# Mutating a minibinder against a histidine phosphatase family protein

The starting design is a 74-residue minibinder with two helices. It lays the first along its target, a histidine phosphatase family protein from Actinomycetes.

Target sequence: MADIWLMRHGAYEGHRPGYHAPHEAALTMEGRDQVCRSLPLPEGITAIVTSPIPRARQTATLVSHLTGLPIVATSGLLAEWRAPSVVVGRSAETYPPVYRAWRARRLANPSLRCEDGESLTDLHTRARHCATFLHHTAQRHGPLLAVSHTLFLGVLTHLPEGPAAFVTAAKVPWRFAEHRLLPAPQRAASASSGPPSRTAGQSWRSPRDPS

Starting design: SMTREELLILLAALLDEYMGLDDKLGYLESQLASARDSSKSTPAEIEDIKRQIRETKRKMAEVEEKLEATIRAL

Here is the predicted structure of the unmutated complex.
Amino acid sequence: MADIWLMRHGAYEGHRPGYHAPHEAALTMEGRDQVCRSLPLPEGITAIVTSPIPRARQTATLVSHLTGLPIVATSGLLAEWRAPSVVVGRSAETYPPVYRAWRARRLANPSLRCEDGESLTDLHTRARHCATFLHHTAQRHGPLLAVSHTLFLGVLTHLPEGPAAFVTAAKVPWRFAEHRLLPAPQRAASASSGPPSRTAGQSWRSPRDPS
Amino acid sequence: SMTREELLILLAALLDEYMGLDDKLGYLESQLASARDSSKSTPAEIEDIKRQIRETKRKMAEVEEKLEATIRAL
Repeated sequence: MADIWLMRHGAYEGHRPGYHAPHEAALTMEGRDQVCRSLPLPEGITAIVTSPIPRARQTATLVSHLTGLPIVATSGLLAEWRAPSVVVGRSAETYPPVYRAWRARRLANPSLRCEDGESLTDLHTRARHCATFLHHTAQRHGPLLAVSHTLFLGVLTHLPEGPAAFVTAAKVPWRFAEHRLLPAPQRAASASSGPPSRTAGQSWRSPRDPS
Repeated sequence: SMTREELLILLAALLDEYMGLDDKLGYLESQLASARDSSKSTPAEIEDIKRQIRETKRKMAEVEEKLEATIRAL
């Protein structure tokens, strides 16, 4: 069973609390520096897959250049949670009432959508399909690095919890350029009875060290 | 006592607050890394960024306690 490592893209233009970045928001020079400092990758990775969103693709391209590893797939299954169009380019102080109402109720009704955005149930379903895609791709290409986004990766790493995975994901945030091991399917199923084990701490993880 | 629906609405709000603080923390950590790499940053400016990081972490811990209490009540 080939390992699948997950990576959040580097910092991007305009990032601020609650901001819903436009699709085209690009990796910054600081974001590129974060990606460089996240290396070396965990040992044994032989291929890269990425979200099609430019900041993720730019991260994957930079990693591919620095490591020599091929990008073997680009998949919309790895895209970030799809926010409704009405909030693109907005941050929390300018969210419209329809979005604020949805945010208040999304945990009580996980199937609820705000206009053209994904529900929490939609997000979880897509993450399940993504896990299948990643395992099939790893069978073909060996151990993977998958480049994606903070909310999506949070849900992907907590799949057995169902739509409630969002709650756990929100409490264990991803840093830019951080690497984490995707839990094995058998371990993910077993972990519903207890907390999952993490891969042993290695310096290659993107540290949140304040020094 | 709160109903399940009321608890879930409160939980959503607490998670929003937590995620906003985490975004701020990530921003401050990035500023700290930049300031350490720059010859233009003073030790006082670096210490101020570190102070803001400590305060943000303290606020996150407070929200986390409320999150855990809210989850236990469900």

On helix 1, Leu8, Leu11 and Ala12 gather around target Leu107, while Leu15, Tyr18 and Met19 cover the target helix running from Phe166 to Lys171. Binder Asp16 pairs with target Arg103 and Arg106, and binder Asp22 and Glu29 with target Arg175.

All structures and binding outcomes here are computed rather than measured. Each step mutates the current lead, the best design so far, and is compared with it.

## Step 1: Ser34Arg + Glu64Met

Can I order Ser34Arg + Glu64Met without worrying about losing binding?

Prediction: Yes, binding should improve. Neither original residue has a steady partner. Now Arg34 on helix 1 forms a salt bridge with target Glu30, and Met64 on helix 2 rests against target Lys171, although binder Glu29 loses its bridge to Arg175. Either mutation could supply the gain, and both enter the current lead.

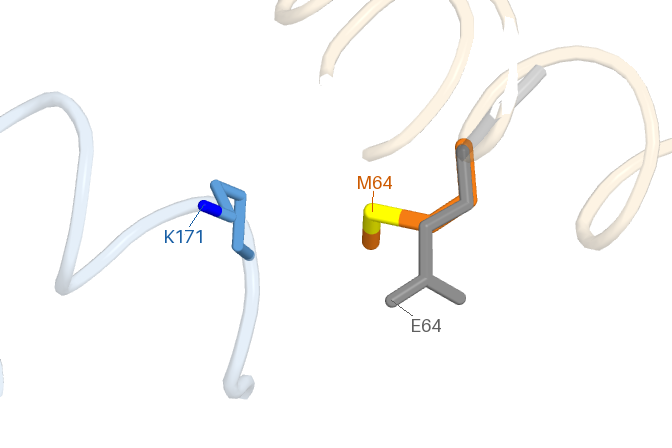
Glu64Met beside target Lys171, with the old side chain gray, the new one orange and the target's residues blue. Throughout, dashed lines are the polar contacts of just the one model drawn; the text counts only contacts that most of the models share.

## Step 2: Glu5Lys + Ile71Arg

Does Glu5Lys + Ile71Arg weaken or strengthen the binder's grip?

Prediction: It weakens it greatly. Lys5 gives up Glu5's light touch on target Arg105 and Ala108. On helix 2, Arg71 leans on target Val167 but brings a positive charge near Lys171. Both mutations add positive charge by basic target residues, so repulsion is a plausible cause. Neither is kept.

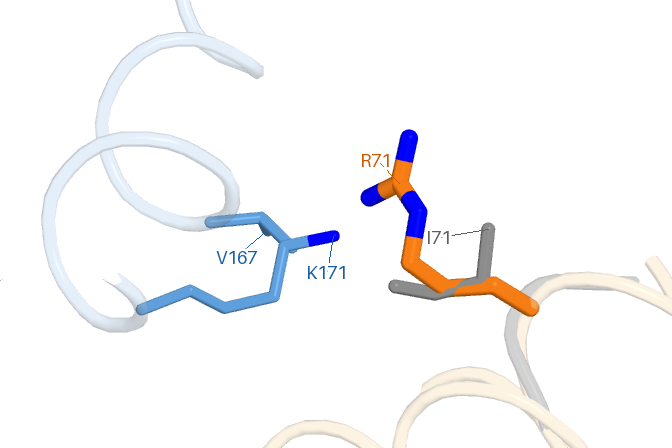
Ile71Arg with target Val167 and Lys171.

## Step 3: Ser30Asp

In which direction does Ser30Asp push binding?

Prediction: Nowhere much; it stays put. This helix 1 position trades a hydrogen bond to target Glu30 for one to Gln34. Binder Arg34 loses its salt bridge while Glu29 regains its own, so the changes may cancel. The current lead keeps Ser30.

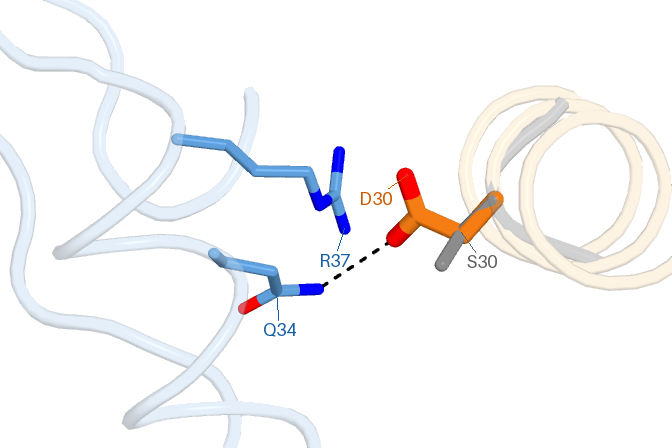
Ser30Asp near target Gln34 and Arg37, with the old binder laid onto the new pose.

## Step 4: Leu11Tyr + Ser30Ala

Is Leu11Tyr + Ser30Ala a gain or a loss for binding?

Prediction: Seemingly a large loss. Tyr11 stays against target Val167 and hydrogen-bonds to Lys171, but both it and binder Leu8 come off target Leu107. Ala30 lacks the hydroxyl that bonds to target Glu30. Disturbed hydrophobic packing may be the cost, though the two effects cannot be separated. Both mutations are dropped.

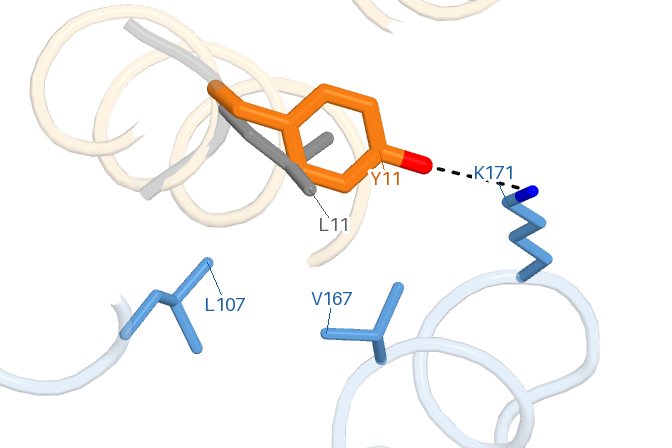
Leu11Tyr among target Leu107, Val167 and Lys171.

## Step 5: Leu25Gln + Ser30Asn

Does the Leu25Gln + Ser30Asn variant lose affinity?

Prediction: No, affinity is roughly preserved. Leu25 has no steady contact, and Gln25 only grazes target Arg175. Asn30 lies against target Glu30 and moves the hydrogen bond to Gln34, apparently an even exchange. The current lead stands.

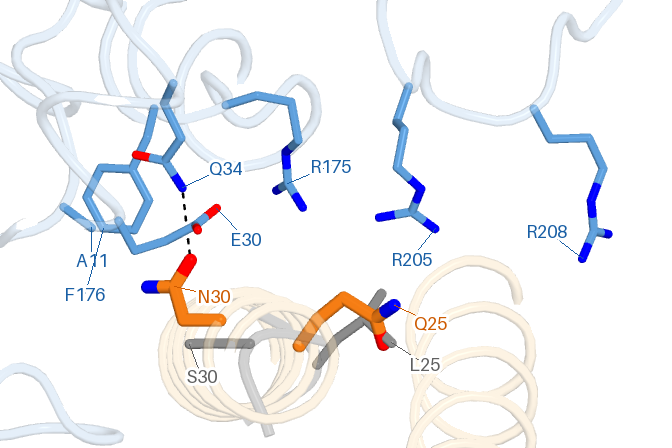
Ser30Asn and Leu25Gln with target residues including Glu30, Gln34 and Arg175.

## Step 6: Ala12Trp + Gly26Asp

Is Ala12Trp + Gly26Asp something I'd regret ordering?

Prediction: Probably; binding gets far worse. The variant cannot be placed reliably on the target, so there are no new contacts to interpret. Ala12 sits against target Leu107, where tryptophan may be too bulky, but replacing Gly26, which has no steady partner, could also matter. Neither mutation goes forward.

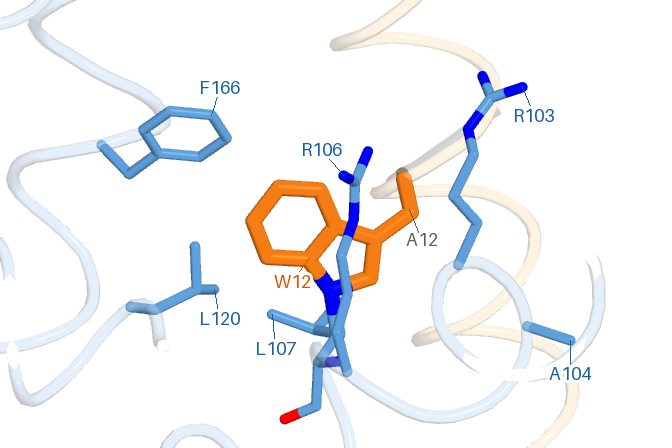
Ala12Trp with target residues including Arg103, Leu107 and Phe166.

## Step 7: Asp37Arg + Leu67Ile

Can I make Asp37Arg + Leu67Ile without giving up binding?

Prediction: Yes, binding should get stronger. Two previously idle positions join the interface. Binder Arg37 forms salt bridges with target Glu30 and Asp33, despite lying near the target's own Arg37, and Ile67 on helix 2 meets target Lys171. Binder Ser30 loses its hydrogen bond. Arginine probably suits this acidic patch better than aspartate, but the credit belongs to the pair, and both join the current lead.

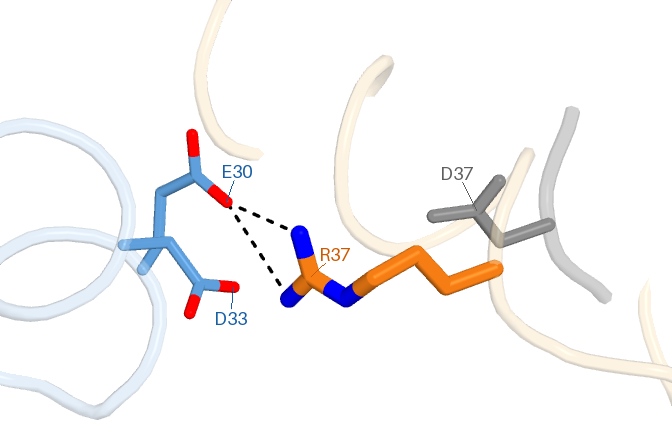
Asp37Arg with target Glu30 and Asp33.

## Step 8: Gly20Gln + Tyr27Thr

Would Gly20Gln + Tyr27Thr tighten or loosen the grip on the target?

Prediction: It loosens it. Gln20 presses on target Pro17, which Gly20 only skims, while Thr27 loses the tyrosine's light contact with the target loop from His15 to Pro17. The binder shifts, and its Asp23 and Lys24 come off Pro17. A poorer fit along this loop may be responsible, and the pair is set aside.

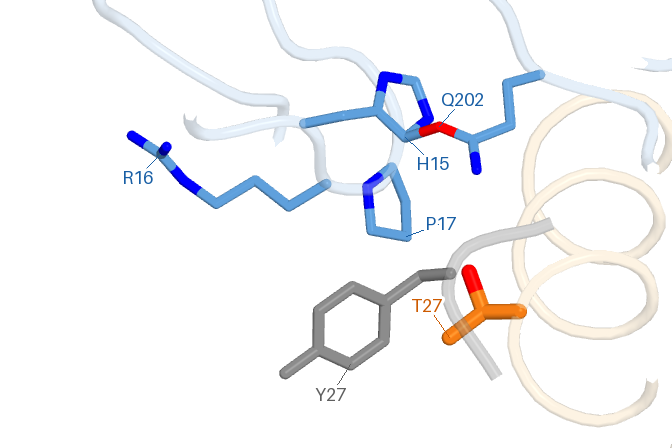
Tyr27Thr with target His15, Arg16, Pro17 and Gln202.

## Step 9: Asp23Asn + Ile71Leu

Which way does Asp23Asn + Ile71Leu move binding?

Prediction: Neither way to speak of. Asn23 retains the hydrogen bond to target His15 and the contact with Pro17, adding some packing along that loop. Leu71 meets target Lys171 as isoleucine does. These conservative swaps seem to do the same jobs, and the current lead is unchanged.

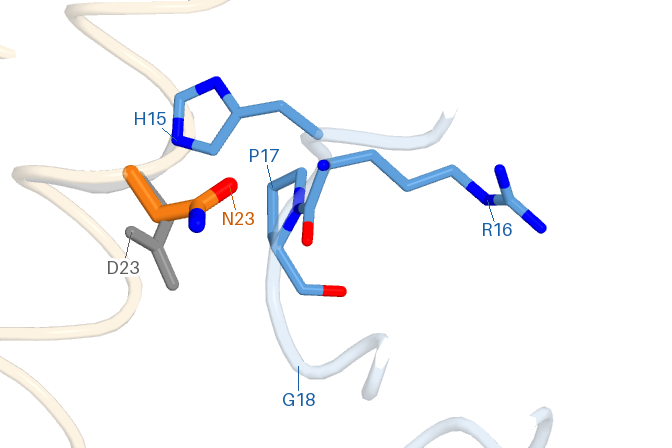
Asp23Asn with target His15, Arg16, Pro17 and Gly18.

## Step 10: Tyr18Arg

Would you call Tyr18Arg a gain or a loss for binding?

Prediction: Seemingly a loss. On helix 1, Tyr18 lies across target Lys171 and Pro173. Arginine replaces that packing with a hydrogen bond to the Lys171 backbone, which probably cannot make up for the ring's broad nonpolar face. Tyr18 stays.

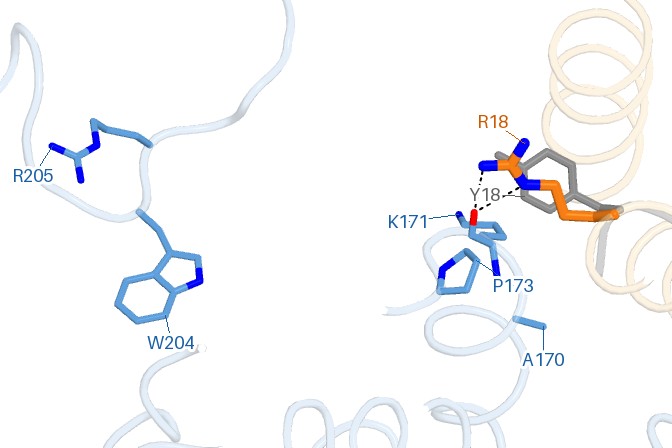
Tyr18Arg with target residues including Ala170, Lys171 and Pro173.

## Step 11: Leu15Trp + Lys24Leu

Does Leu15Trp + Lys24Leu cost the binder affinity?

Prediction: Yes, affinity drops. Leu15 fits against target Val167 and Ala170, whereas Trp15 meets Leu77, Thr132, Phe133 and His136, with the binder in a different pose. Position 24 loses target Pro17. Tryptophan may be too large for the original site, though it is not tested alone. Both mutations are discarded.

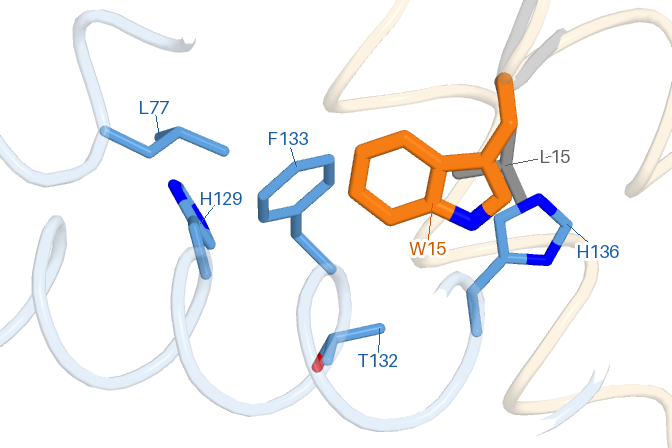
Leu15Trp near target Leu77, Thr132, Phe133 and His136, with the old binder laid onto the new pose.

## Step 12: Ile71Glu

Would I regret ordering Ile71Glu, binding-wise?

Prediction: Not really; binding is about the same. Packing against target Lys171 becomes a salt bridge. The binder also shifts, parting its Leu11 from target Val167 and breaking its Asp23 hydrogen bond to His15, which may offset the new charge pair. The current lead retains Ile71.

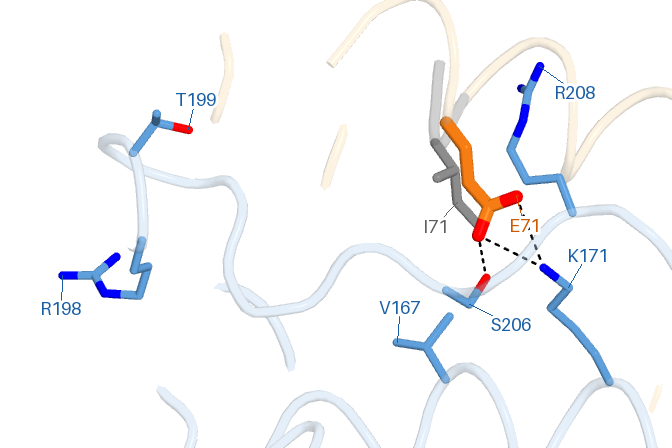
Ile71Glu with target residues including Val167 and Lys171.

## Step 13: Ser30Val

Can I order Ser30Val without fear of weaker binding?

Prediction: Yes, binding should improve. In the current lead, Ser30 only brushes target Ala11, Glu30 and Gln34. Valine packs against Glu30, while binder Tyr27 settles onto target His15 and Pro17, and binder Asp23 leaves Pro17 and bonds to the Gly18 backbone. A compact, branched nonpolar side chain seems to seat this stretch of helix better. Val30 is carried forward.

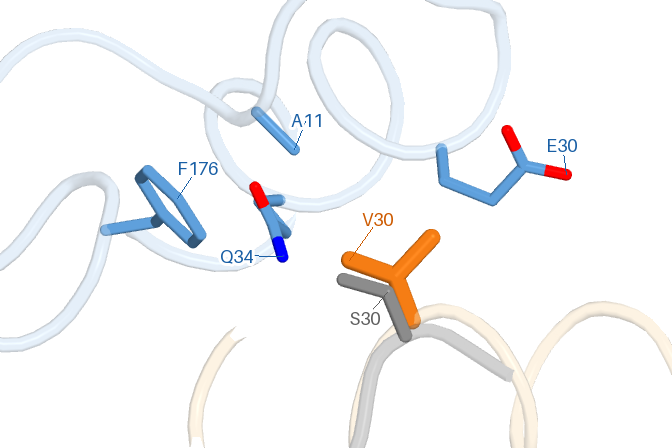
Ser30Val with target Ala11, Glu30, Gln34 and Phe176.

## Step 14: Asp22Phe

Does Asp22Phe strengthen or weaken the hold on the target?

Prediction: Neither; the hold is essentially unchanged. Asp22 touches target Pro173, and phenylalanine extends that contact to Trp174 and Arg175. The contacts do not explain why the extra packing brings no gain. Asp22 remains.

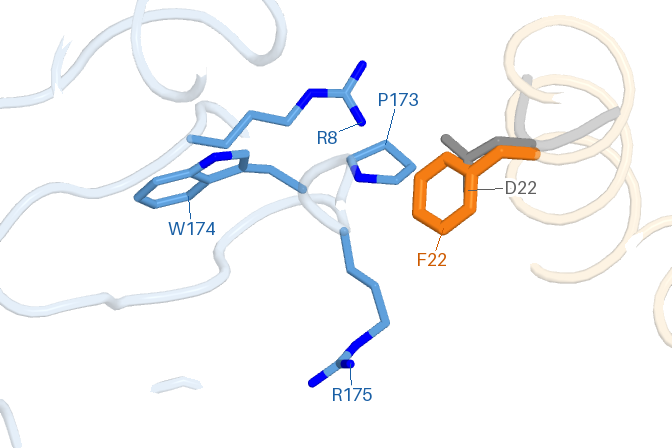
Asp22Phe with target Arg8, Pro173, Trp174 and Arg175.

## Step 15: Glu55Lys + Lys59Gln

In which direction does Glu55Lys + Lys59Gln take binding?

Prediction: Nowhere; it stays about level. Neither helix 2 position engages the target before or after, which probably explains why even a charge reversal is tolerated. The current lead stays as it is.

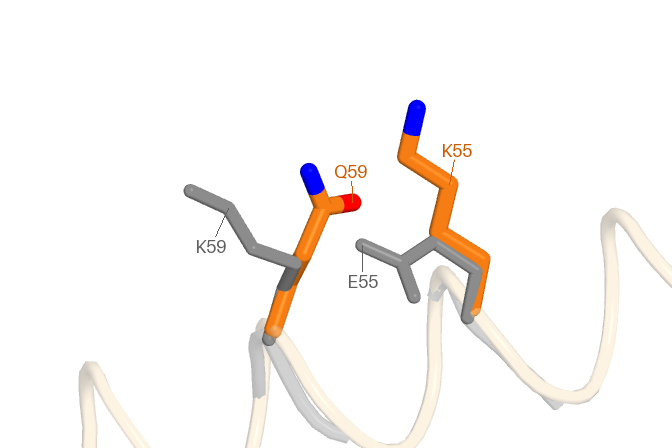
Glu55Lys and Lys59Gln, with no target residue near enough to draw.

## Step 16: Gly26Gln + Ile71Glu

Does the Gly26Gln + Ile71Glu variant lose affinity for the target?

Prediction: No, affinity holds about steady. Where glycine hardly reaches the target, Gln26 hydrogen-bonds to Arg8 and the backbone of Trp174 and Phe176, and lies against Arg175 and Phe176. Glu71 again pairs with target Lys171. Burying polar groups may cost as much as the new bonds return, but the contacts leave this open. Neither mutation is adopted.

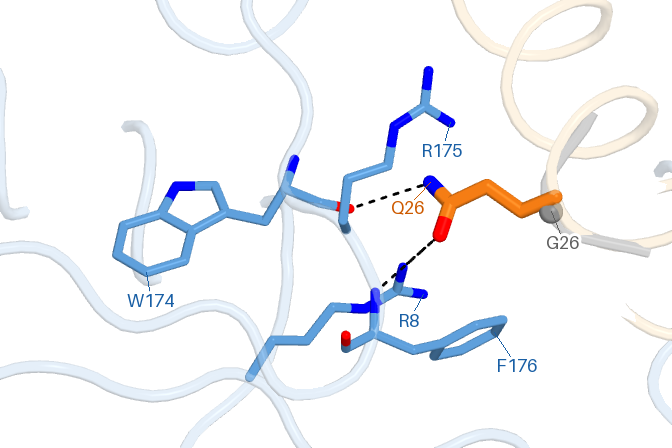
Gly26Gln with target Arg8, Trp174, Arg175 and Phe176.

## The best design

The best design comes from step 13 and carries Ser30Val + Ser34Arg + Asp37Arg + Glu64Met + Leu67Ile. It is predicted to bind far better than the start, and its interface is modelled with confidence.

Final design: SMTREELLILLAALLDEYMGLDDKLGYLEVQLARARRSSKSTPAEIEDIKRQIRETKRKMAEVMEKIEATIRAL

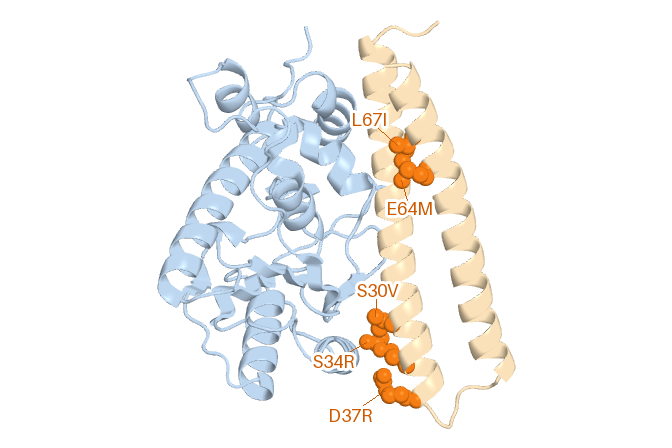
The final complex, with the target pale blue, the binder pale orange and side chains that differ from the start as orange spheres.

## What this target wants from a binder

The predictions favor a nonpolar stripe on helix 1: Leu8, Leu11 and a small Ala12 against target Leu107, Leu15 and Met19 around target Ala170, and an aromatic Tyr18 over target Lys171 and Pro173. Beside it, binder Asp16 pairs with target Arg103 and Arg106.

Farther along, they favor a hydrogen-bonding Asp or Asn at 23 and a retained Tyr27 by the target's His15 loop, valine at 30, and arginines at 34 and 37 facing target Glu30. On helix 2, Met64 and Ile67 rest on target Lys171, though each is tested only together with one of those arginines. Position 71 accepts Ile, Leu or Glu.

The predictions disfavor arginine at 18 and, on the evidence of paired mutations, large aromatics at 11, 12 or 15 and positive charge at 5 or 71. Extra contacts at 22 or 26 bring no predicted gain, so a fuller interface is not enough by itself.